A tryptophan in a loop, with a methionine and a lysine following it, marks the binding site on this target, a putative dehydrogenase/reductase SDR family member 11-like protein from Aspidochirotida. The binder is a 120-residue nanobody. Every gain, loss and tie described here is computed rather than measured, as is every structure.

Target sequence, possibly one domain of the protein: MHRWVGRVAMVTGAANGIGAATAKMLVDNGMKVAAVNWMKDFKACEDLADNLNKGQAERRLLPILCDISKEDQVLSMFKQIRAEFGRLDVCVNSAGVGPVGGDLIEGNTESWKLILDVNVIGLSLCTREAIRLMRERTDNSGYVIHIGSYCGHRIPNNHQLHFYAASKHAVKVLTEGLRRELRAINSNIRISSISPGAVDTQFGSDIITDLRTRPSLSSEDVADQVLHCLKQPQHVQVSQGKPILVDDQWSLVVSRH

Starting nanobody: QVQLQESGGGLVQPGGSLRLSCAASGFTFSKFDMYWVRQAPEKGLEWVSTIKYDDGKTYYKDSVKGRFTVSRDNAKNTLYLQMNSLKPEDAAQYYCATDSPYVPGPVHYRGQGTQVTVSS

Modelled complex:
Amino acid sequence: MHRWVGRVAMVTGAANGIGAATAKMLVDNGMKVAAVNWMKDFKACEDLADNLNKGQAERRLLPILCDISKEDQVLSMFKQIRAEFGRLDVCVNSAGVGPVGGDLIEGNTESWKLILDVNVIGLSLCTREAIRLMRERTDNSGYVIHIGSYCGHRIPNNHQLHFYAASKHAVKVLTEGLRRELRAINSNIRISSISPGAVDTQFGSDIITDLRTRPSLSSEDVADQVLHCLKQPQHVQVSQGKPILVDDQWSLVVSRH
Amino acid sequence: QVQLQESGGGLVQPGGSLRLSCAASGFTFSKFDMYWVRQAPEKGLEWVSTIKYDDGKTYYKDSVKGRFTVSRDNAKNTLYLQMNSLKPEDAAQYYCATDSPYVPGPVHYRGQGTQVTVSS
Repeated sequence: MHRWVGRVAMVTGAANGIGAATAKMLVDNGMKVAAVNWMKDFKACEDLADNLNKGQAERRLLPILCDISKEDQVLSMFKQIRAEFGRLDVCVNSAGVGPVGGDLIEGNTESWKLILDVNVIGLSLCTREAIRLMRERTDNSGYVIHIGSYCGHRIPNNHQLHFYAASKHAVKVLTEGLRRELRAINSNIRISSISPGAVDTQFGSDIITDLRTRPSLSSEDVADQVLHCLKQPQHVQVSQGKPILVDDQWSLVVSRH
Repeated sequence: QVQLQESGGGLVQPGGSLRLSCAASGFTFSKFDMYWVRQAPEKGLEWVSTIKYDDGKTYYKDSVKGRFTVSRDNAKNTLYLQMNSLKPEDAAQYYCATDSPYVPGPVHYRGQGTQVTVSS
């Protein structure tokens, strides 16, 4: 992590869960972080900033209010990152919306639109602008990390998750597409996807009503996978990380029968 | 259709007061958290205040705490922001906002805003 000290990251969905754990881990490892979230739970994002900036000579964490599904707000957010930190080195796309109303036969159109607008369009807007800012440097370096889901690799049994799973499969395709485009321009920017199994977060609780009664990963377990990607030497790129519990029986289970 | 209409902005001297209103329609207002956000020229959006629908708890950005008071009237479907001891840094376009009535997730709707100008 020594080469990342003083470098700048952004984390979407930073108010709680995986995003908050990742933002904290990055600050603890010497990075400056733009912690991006929308209005719900934004106080938690400001509280995280207050805690991590306490006693520091320079700002370590900048909370930014942004609806990532809105291009004008994403553009404004990147102006703020440039003004505060002058650069961007790491983009962690952790923001997402839950799957409720994602079934197909009885599905709700506004739910489908919101799932795609945040999980796919918002992720893509943040990624495009992050890469534009990274490419302004002559070293053409950087790292984009998508927080996916096991739902991007398997179709869950819960019908309400079908459209959400479609959005996470789209992220998988876009990850490989971006990797190919970066190769075509001889870029040193890296791209990884981390696709966790069940994680104990408010997001997980909203998706599956009995998730609170089953073993699950911690947000810190997922943040450690982000750390692992960053620790790799520049010539090494982790393509995919799929963290699960040792005894997970349903995130990857379909291979059993 | 969700609709939010802000009003009550204007020109005020430093130390002055304004009361903003937000008329809401197209959803069950009493079942949703409400927010105030603001945007100054050439700056990003800034969260100002939250009022919870269930317990009525209020939350404020530290720079406005003690000066601003958010409230709601569920019978009138109206959100309010009382702004006292106004400072030049409070000058901005002020928006009310709410969560999506269709899915759990990010706040989806805001109004067109009302301008607050603070000049000496």

Residues are numbered sequentially along each chain, not by an antibody scheme. At the start, the nanobody's framework covers target Trp38, Met39, Phe42 and Leu65 and forms salt bridges with target Lys43 and Glu46. Tyr35 in CDR1 rests on target Met39 and Lys40, while CDR3 reaches from target Trp38 across to Val97, Val100, Glu110 and Leu114. Each round is compared with the baseline, the best design so far.

## Round 1: Ser100Asn and Pro104Asp

Together, Ser100Asn and Pro104Asp in CDR3 give a predicted loss. The serine grazes target Leu114, and the proline lies against target Val100. The variant cannot be placed reliably, so its contacts are unknown, and neither change can be singled out.

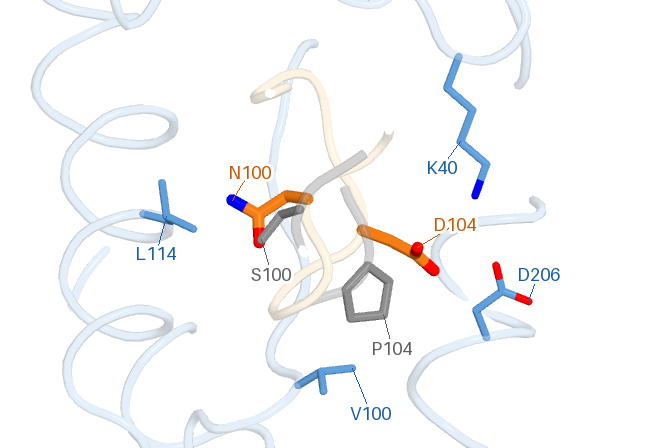
Ser100Asn and Pro104Asp near target Lys40, Val100, Leu114 and Asp206, with old side chains gray, new ones orange and target residues blue. Dashes in these pictures mark polar contacts in a single prediction; the discussion ignores those that don't recur across predictions.

## Round 2: Pro104Lys

Pro104Lys is predicted to strengthen binding. The lysine keeps the contact with target Val100, adds Gly98, Asp206 and Ile207, and forms a backbone-to-backbone hydrogen bond with Gly98. Its long, positive side chain may suit the neighborhood of the acidic Asp206. This design becomes the baseline.

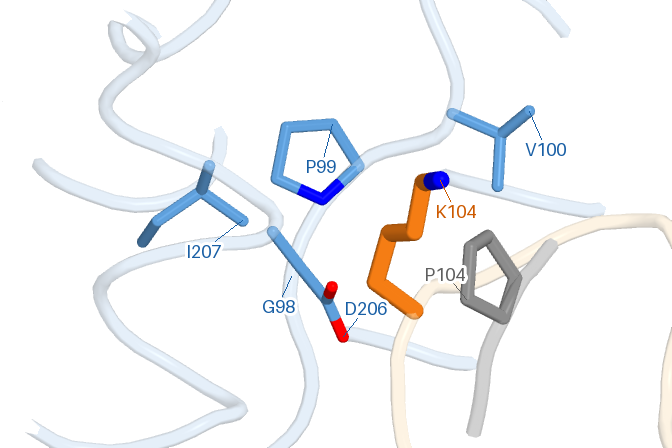
Pro104Lys with target Gly98, Val100, Asp206 and Ile207.

## Round 3: Tyr35Arg and Tyr102Leu

With Tyr35Arg in CDR1 and Tyr102Leu in CDR3, the nanobody is predicted to bind far more weakly. Two aromatic rings go at once: Tyr35 on target Met39 and Lys40, and Tyr102 on target Glu110, Ser111 and Leu114. Arginine might repel Lys40, but no dependable pose emerges to check this.

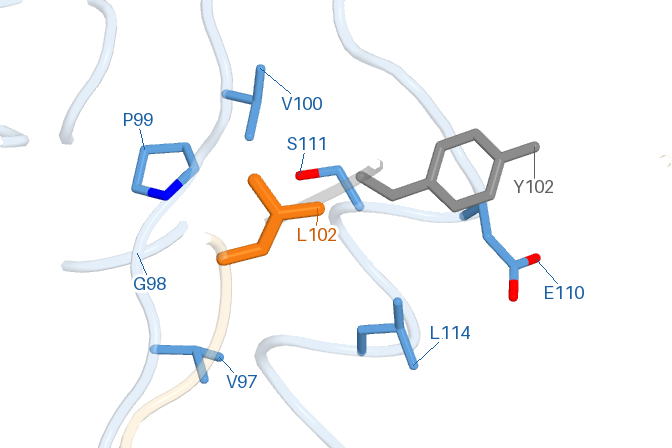
Tyr102Leu, overlaid on the baseline's pose, near target Val97, Glu110, Ser111 and Leu114.

## Round 4: Tyr35Val

Tyr35Val alone brings a predicted loss. Valine still touches target Lys40 but no longer Met39, and binder Lys104 loses its packing on target Gly98 and Val100. New hydrogen bonds from binder Asp99 and His108 do not compensate. The tyrosine ring probably helps by spanning both Met39 and Lys40.

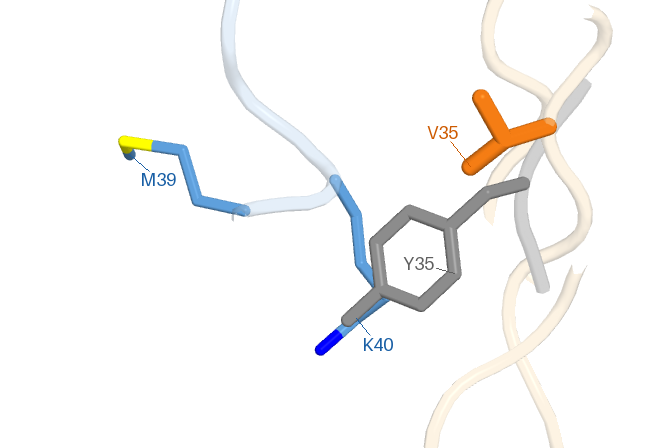
Tyr35Val beside target Met39 and Lys40.

## Round 5: Pro106Ile

Pro106Ile in CDR3 is predicted to weaken binding. The proline only brushes target Trp38, Gly96 and Val97, whereas isoleucine settles against Val97. Binder Val107 gains a backbone hydrogen bond to target Trp38, but binder Lys104 loses its bond to target Gly98 and binder Tyr102 leaves target Leu114. Better local packing may come at a cost elsewhere in the loop.

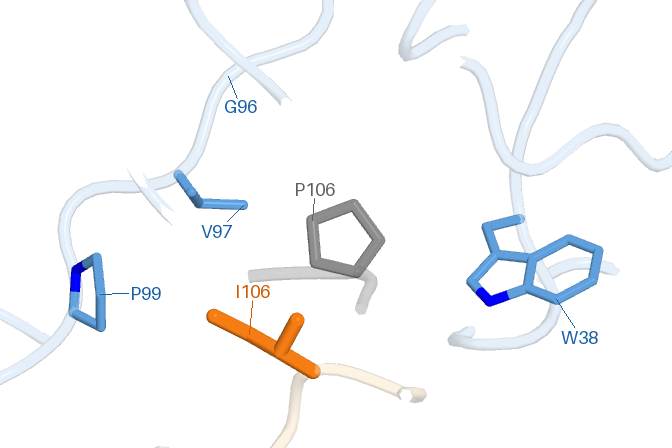
Pro106Ile with target Trp38, Gly96, Val97 and Pro99.

## Round 6: Tyr35Glu and His108Tyr

Pairing Tyr35Glu with His108Tyr in CDR3 produces a large predicted loss. In the baseline, the histidine hydrogen-bonds to target Trp38 and lies against it and Met39, so both changes disturb the same target loop. The variant has no trustworthy pose, and their effects cannot be separated.

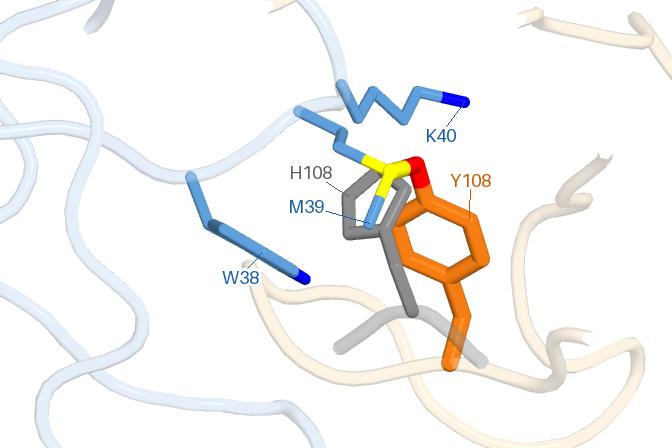
His108Tyr near target Trp38, Met39 and Lys40.

## Round 7: Pro101Asp

The Pro101Asp variant is predicted to bind more weakly. This CDR3 proline hardly meets target Val100, and aspartate finds no lasting partner. Yet the nanobody shifts, and its Tyr35, Val103 and Lys104 lose contacts with target Lys40, Val97 and Gly98, respectively. Proline's rigid ring may be holding the loop in shape.

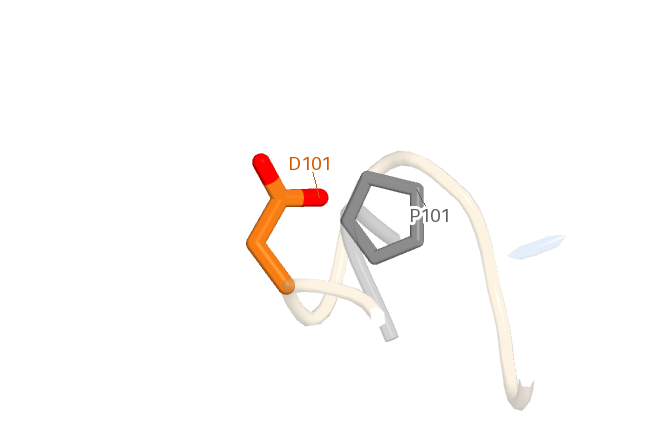
Pro101Asp, with no target residue near enough to draw.

## Round 8: Tyr59Pro and Pro106Trp

Tyr59Pro in CDR2 and Pro106Trp in CDR3 yield a predicted gain. Pro59 presses against target Lys43, which the tyrosine only skims. Trp106 contacts target Trp38, Ile68, Val97, Leu114 and Val118 and hydrogen-bonds to target Asp67, although binder Lys104 loses its bond to target Gly98.

A broad ring with one hydrogen-bond donor seems well matched to a nonpolar patch with an acidic edge, but the credit belongs to the pair. Both changes join Lys104 in the baseline.

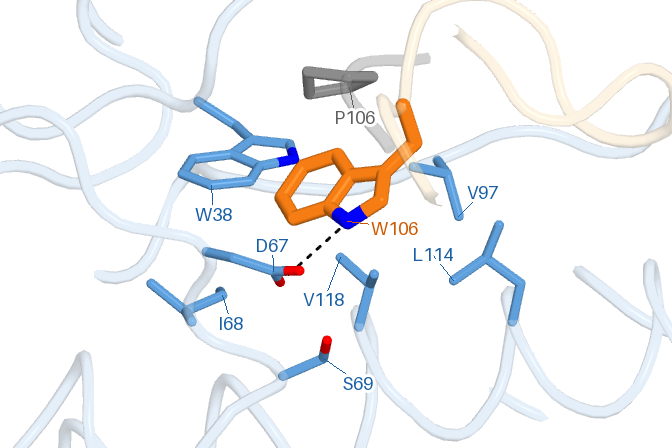
Pro106Trp among target Trp38, Asp67, Ile68, Val97, Leu114 and Val118.

## Round 9: Val107Pro

With Val107Pro in CDR3, the nanobody is predicted to bind more tightly. Both residues lie against target Trp38 and Met39 and make a backbone hydrogen bond to Trp38, so the contacts do not explain the difference. Proline may stiffen the backbone in a shape that already fits. The change is carried forward.

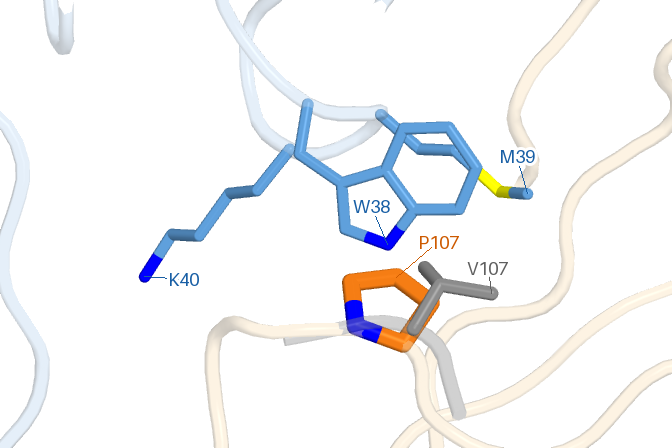
Val107Pro beside target Trp38, Met39 and Lys40.

## Round 10: Ser100Gly

Ser100Gly leaves predicted binding about the same. The serine's hydrogen bond to target Glu110 disappears, but binder His108 forms one to the same glutamate, perhaps making up for it. The baseline keeps serine.

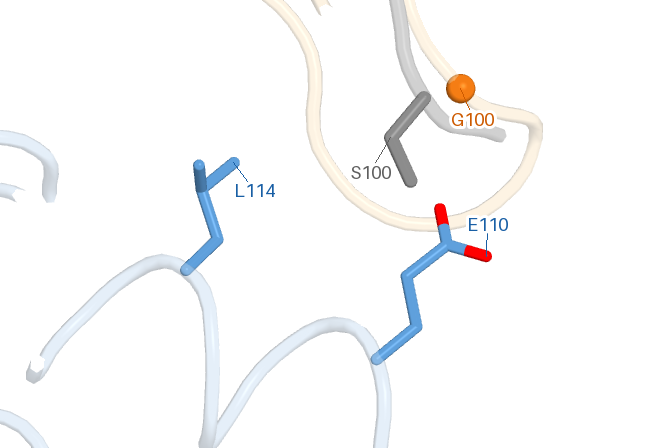
Ser100Gly near target Glu110 and Leu114.

## Round 11: Trp106Gly

Trp106Gly results in a predicted loss. With no side chain, glycine gives up the broad packing and the hydrogen bond to target Asp67, leaving only faint contact with target Trp38 and Val97. Binder Pro107 also loses its backbone bond to Trp38. Both the empty space and a looser loop may contribute.

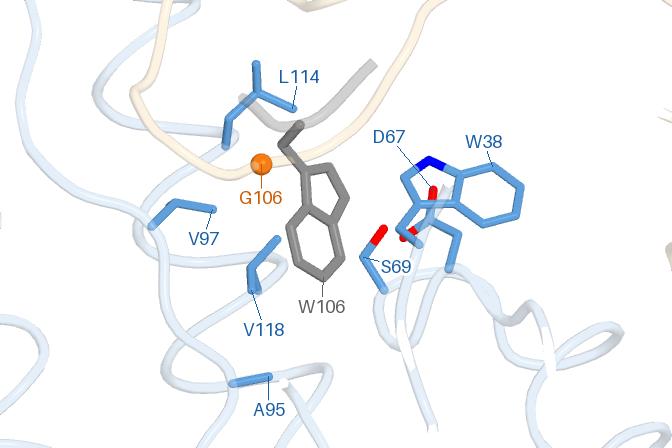
Trp106Gly with target Trp38, Asp67, Val97, Leu114 and Val118.

## Round 12: Val103Thr

Val103Thr in CDR3 is predicted to be roughly neutral. Threonine, similar in shape but more polar, stays on target Leu114 and trades target Val97 and Ser111 for Glu110. Binder Ser100 loses its hydrogen bond to that glutamate at no evident net cost. The baseline stands.

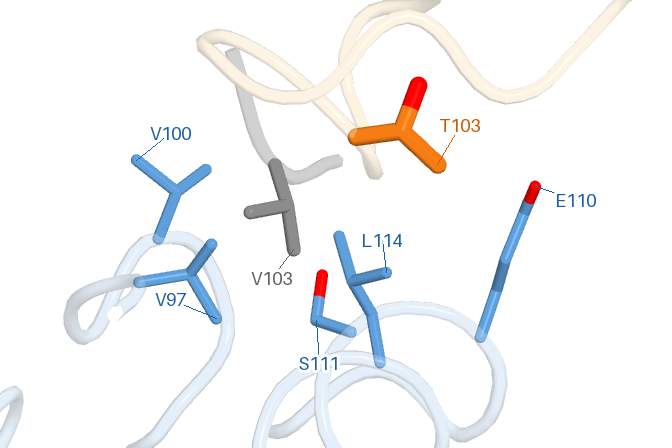
Val103Thr near target Val97, Glu110, Ser111 and Leu114.

## Round 13: Trp106Val

Trp106Val makes little difference to predicted binding. Of the tryptophan's partners, valine keeps only target Val97, while binder Pro107 and His108 pick up target Lys40 and Glu110, respectively. The contacts do not fully explain the tie, which cautions against treating the large ring as essential. Trp106 remains in the baseline.

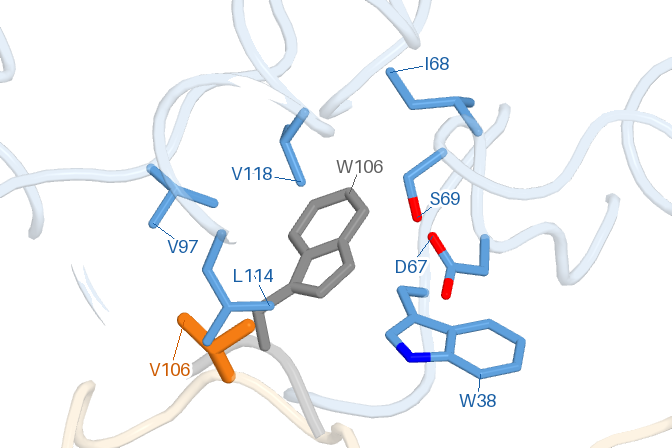
Trp106Val among target Trp38, Asp67, Ile68, Val97, Leu114 and Val118.

## Round 14: Tyr109Leu

Predicted binding holds about steady with Tyr109Leu in CDR3. The tyrosine hydrogen-bonds to target Glu110, whereas leucine rests on target Trp38 and Met39. The nonpolar packing may offset the loss of both that bond and the one from binder Ser100. The change is not kept.

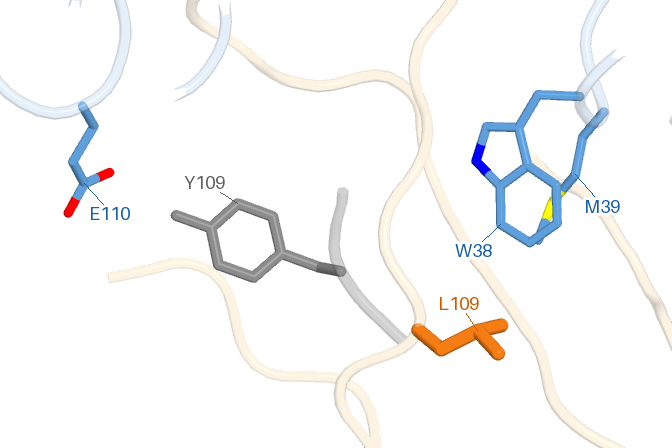
Tyr109Leu with target Trp38, Met39 and Glu110.

## Round 15: Val103Lys

Val103Lys gives neither a clear predicted gain nor a loss. Lysine retains valine's contacts with target Val97, Ser111 and Leu114 and adds a hydrogen bond to the backbone of target Gly98. Confining a flexible, charged side chain may cost as much as the bond returns. Valine stays.

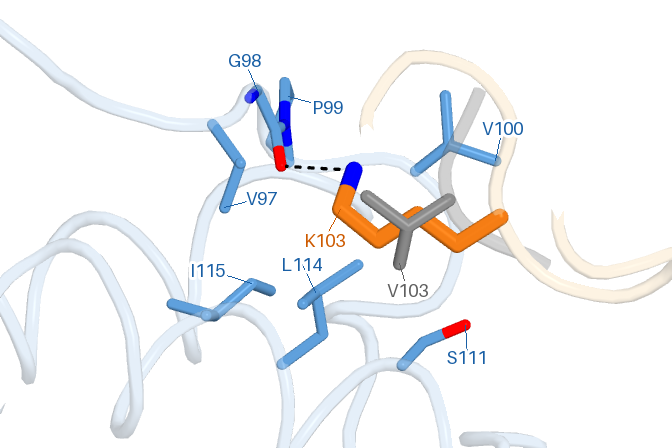
Val103Lys near target Val97, Gly98, Ser111 and Leu114.

## Round 16: Tyr35Glu and Tyr109Gly

Combining Tyr35Glu and Tyr109Gly is predicted to weaken binding sharply. The pair removes the ring on target Met39 and Lys40 along with a side chain bonded to target Glu110, and the variant's placement is uncertain. As in rounds 3 and 6, a charge at binder position 35 accompanies a large drop, though always alongside a second change.

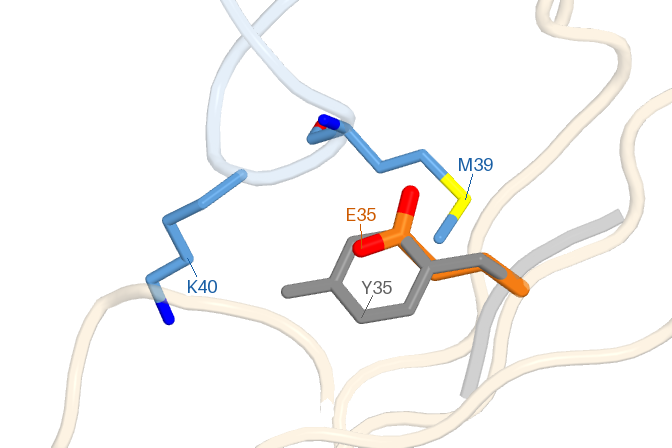
Tyr35Glu beside target Met39 and Lys40.

## Round 17: Val103Tyr and Trp106Gln

Val103Tyr with Trp106Gln leads to a predicted loss. The tyrosine reaches target Val100 and hydrogen-bonds to the backbone of target Gly98, but glutamine retains only target Val97 and Leu114. Binder Ser100 and Tyr109 both lose their bonds to target Glu110. Glutamine may be too polar for this patch, though neither change is tested alone.

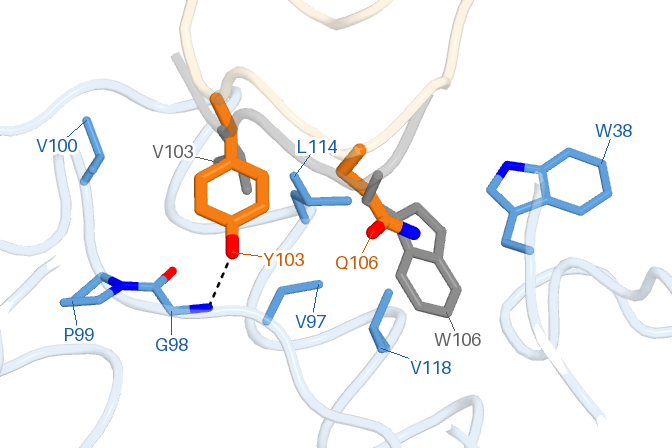
Val103Tyr and Trp106Gln with target Trp38, Val97, Gly98, Val100 and Leu114.

## What the predictions favor

The best design comes from round 9 and carries Tyr59Pro, Pro104Lys, Pro106Trp and Val107Pro. It is predicted to bind far more tightly than the starting nanobody, with a confidently modelled interface.

Final sequence: QVQLQESGGGLVQPGGSLRLSCAASGFTFSKFDMYWVRQAPEKGLEWVSTIKYDDGKTPYKDSVKGRFTVSRDNAKNTLYLQMNSLKPEDAAQYYCATDSPYVKGWPHYRGQGTQVTVSS

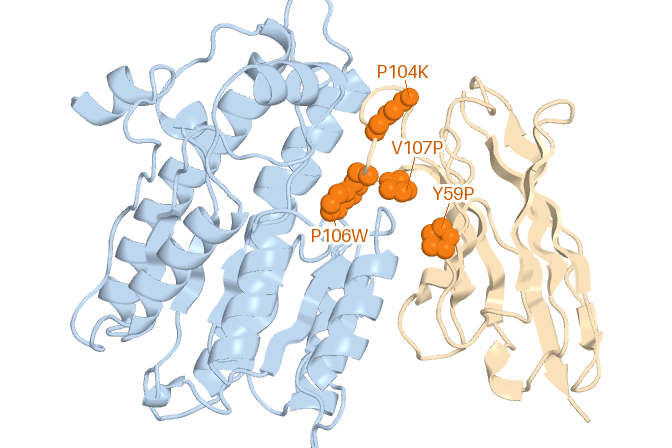
The whole final complex, with the target pale blue, the binder pale orange and side chains that differ from the start as orange spheres.

The predictions favor a binder that covers the target's Trp38, Met39 and Lys40 loop with tyrosine at position 35 and proline at 107. Tryptophan at binder position 106, adopted together with Pro59, fills the neighboring nonpolar patch, although valine does about as well in the final setting. Lysine is favored over proline at 104 when introduced, even though it is not among the final design's main contacts.

The nanobody's framework supplies packing through Val37, Leu45 and Trp47, and its Lys61 and Asp62 pair with target Glu46 and Lys43. These positions are never varied. Binder positions 100, 103 and 109 tolerate the single changes tried, and an extra hydrogen bond from 103 brings no clear predicted gain.

The changes to avoid in the binder are a small or, probably, a charged residue at 35, aspartate in place of Pro101, and glycine at 106. Isoleucine at 106 also fares poorly in the earlier loop, so nonpolar character alone is not enough: the side chain appears to need to fit with the rest of CDR3.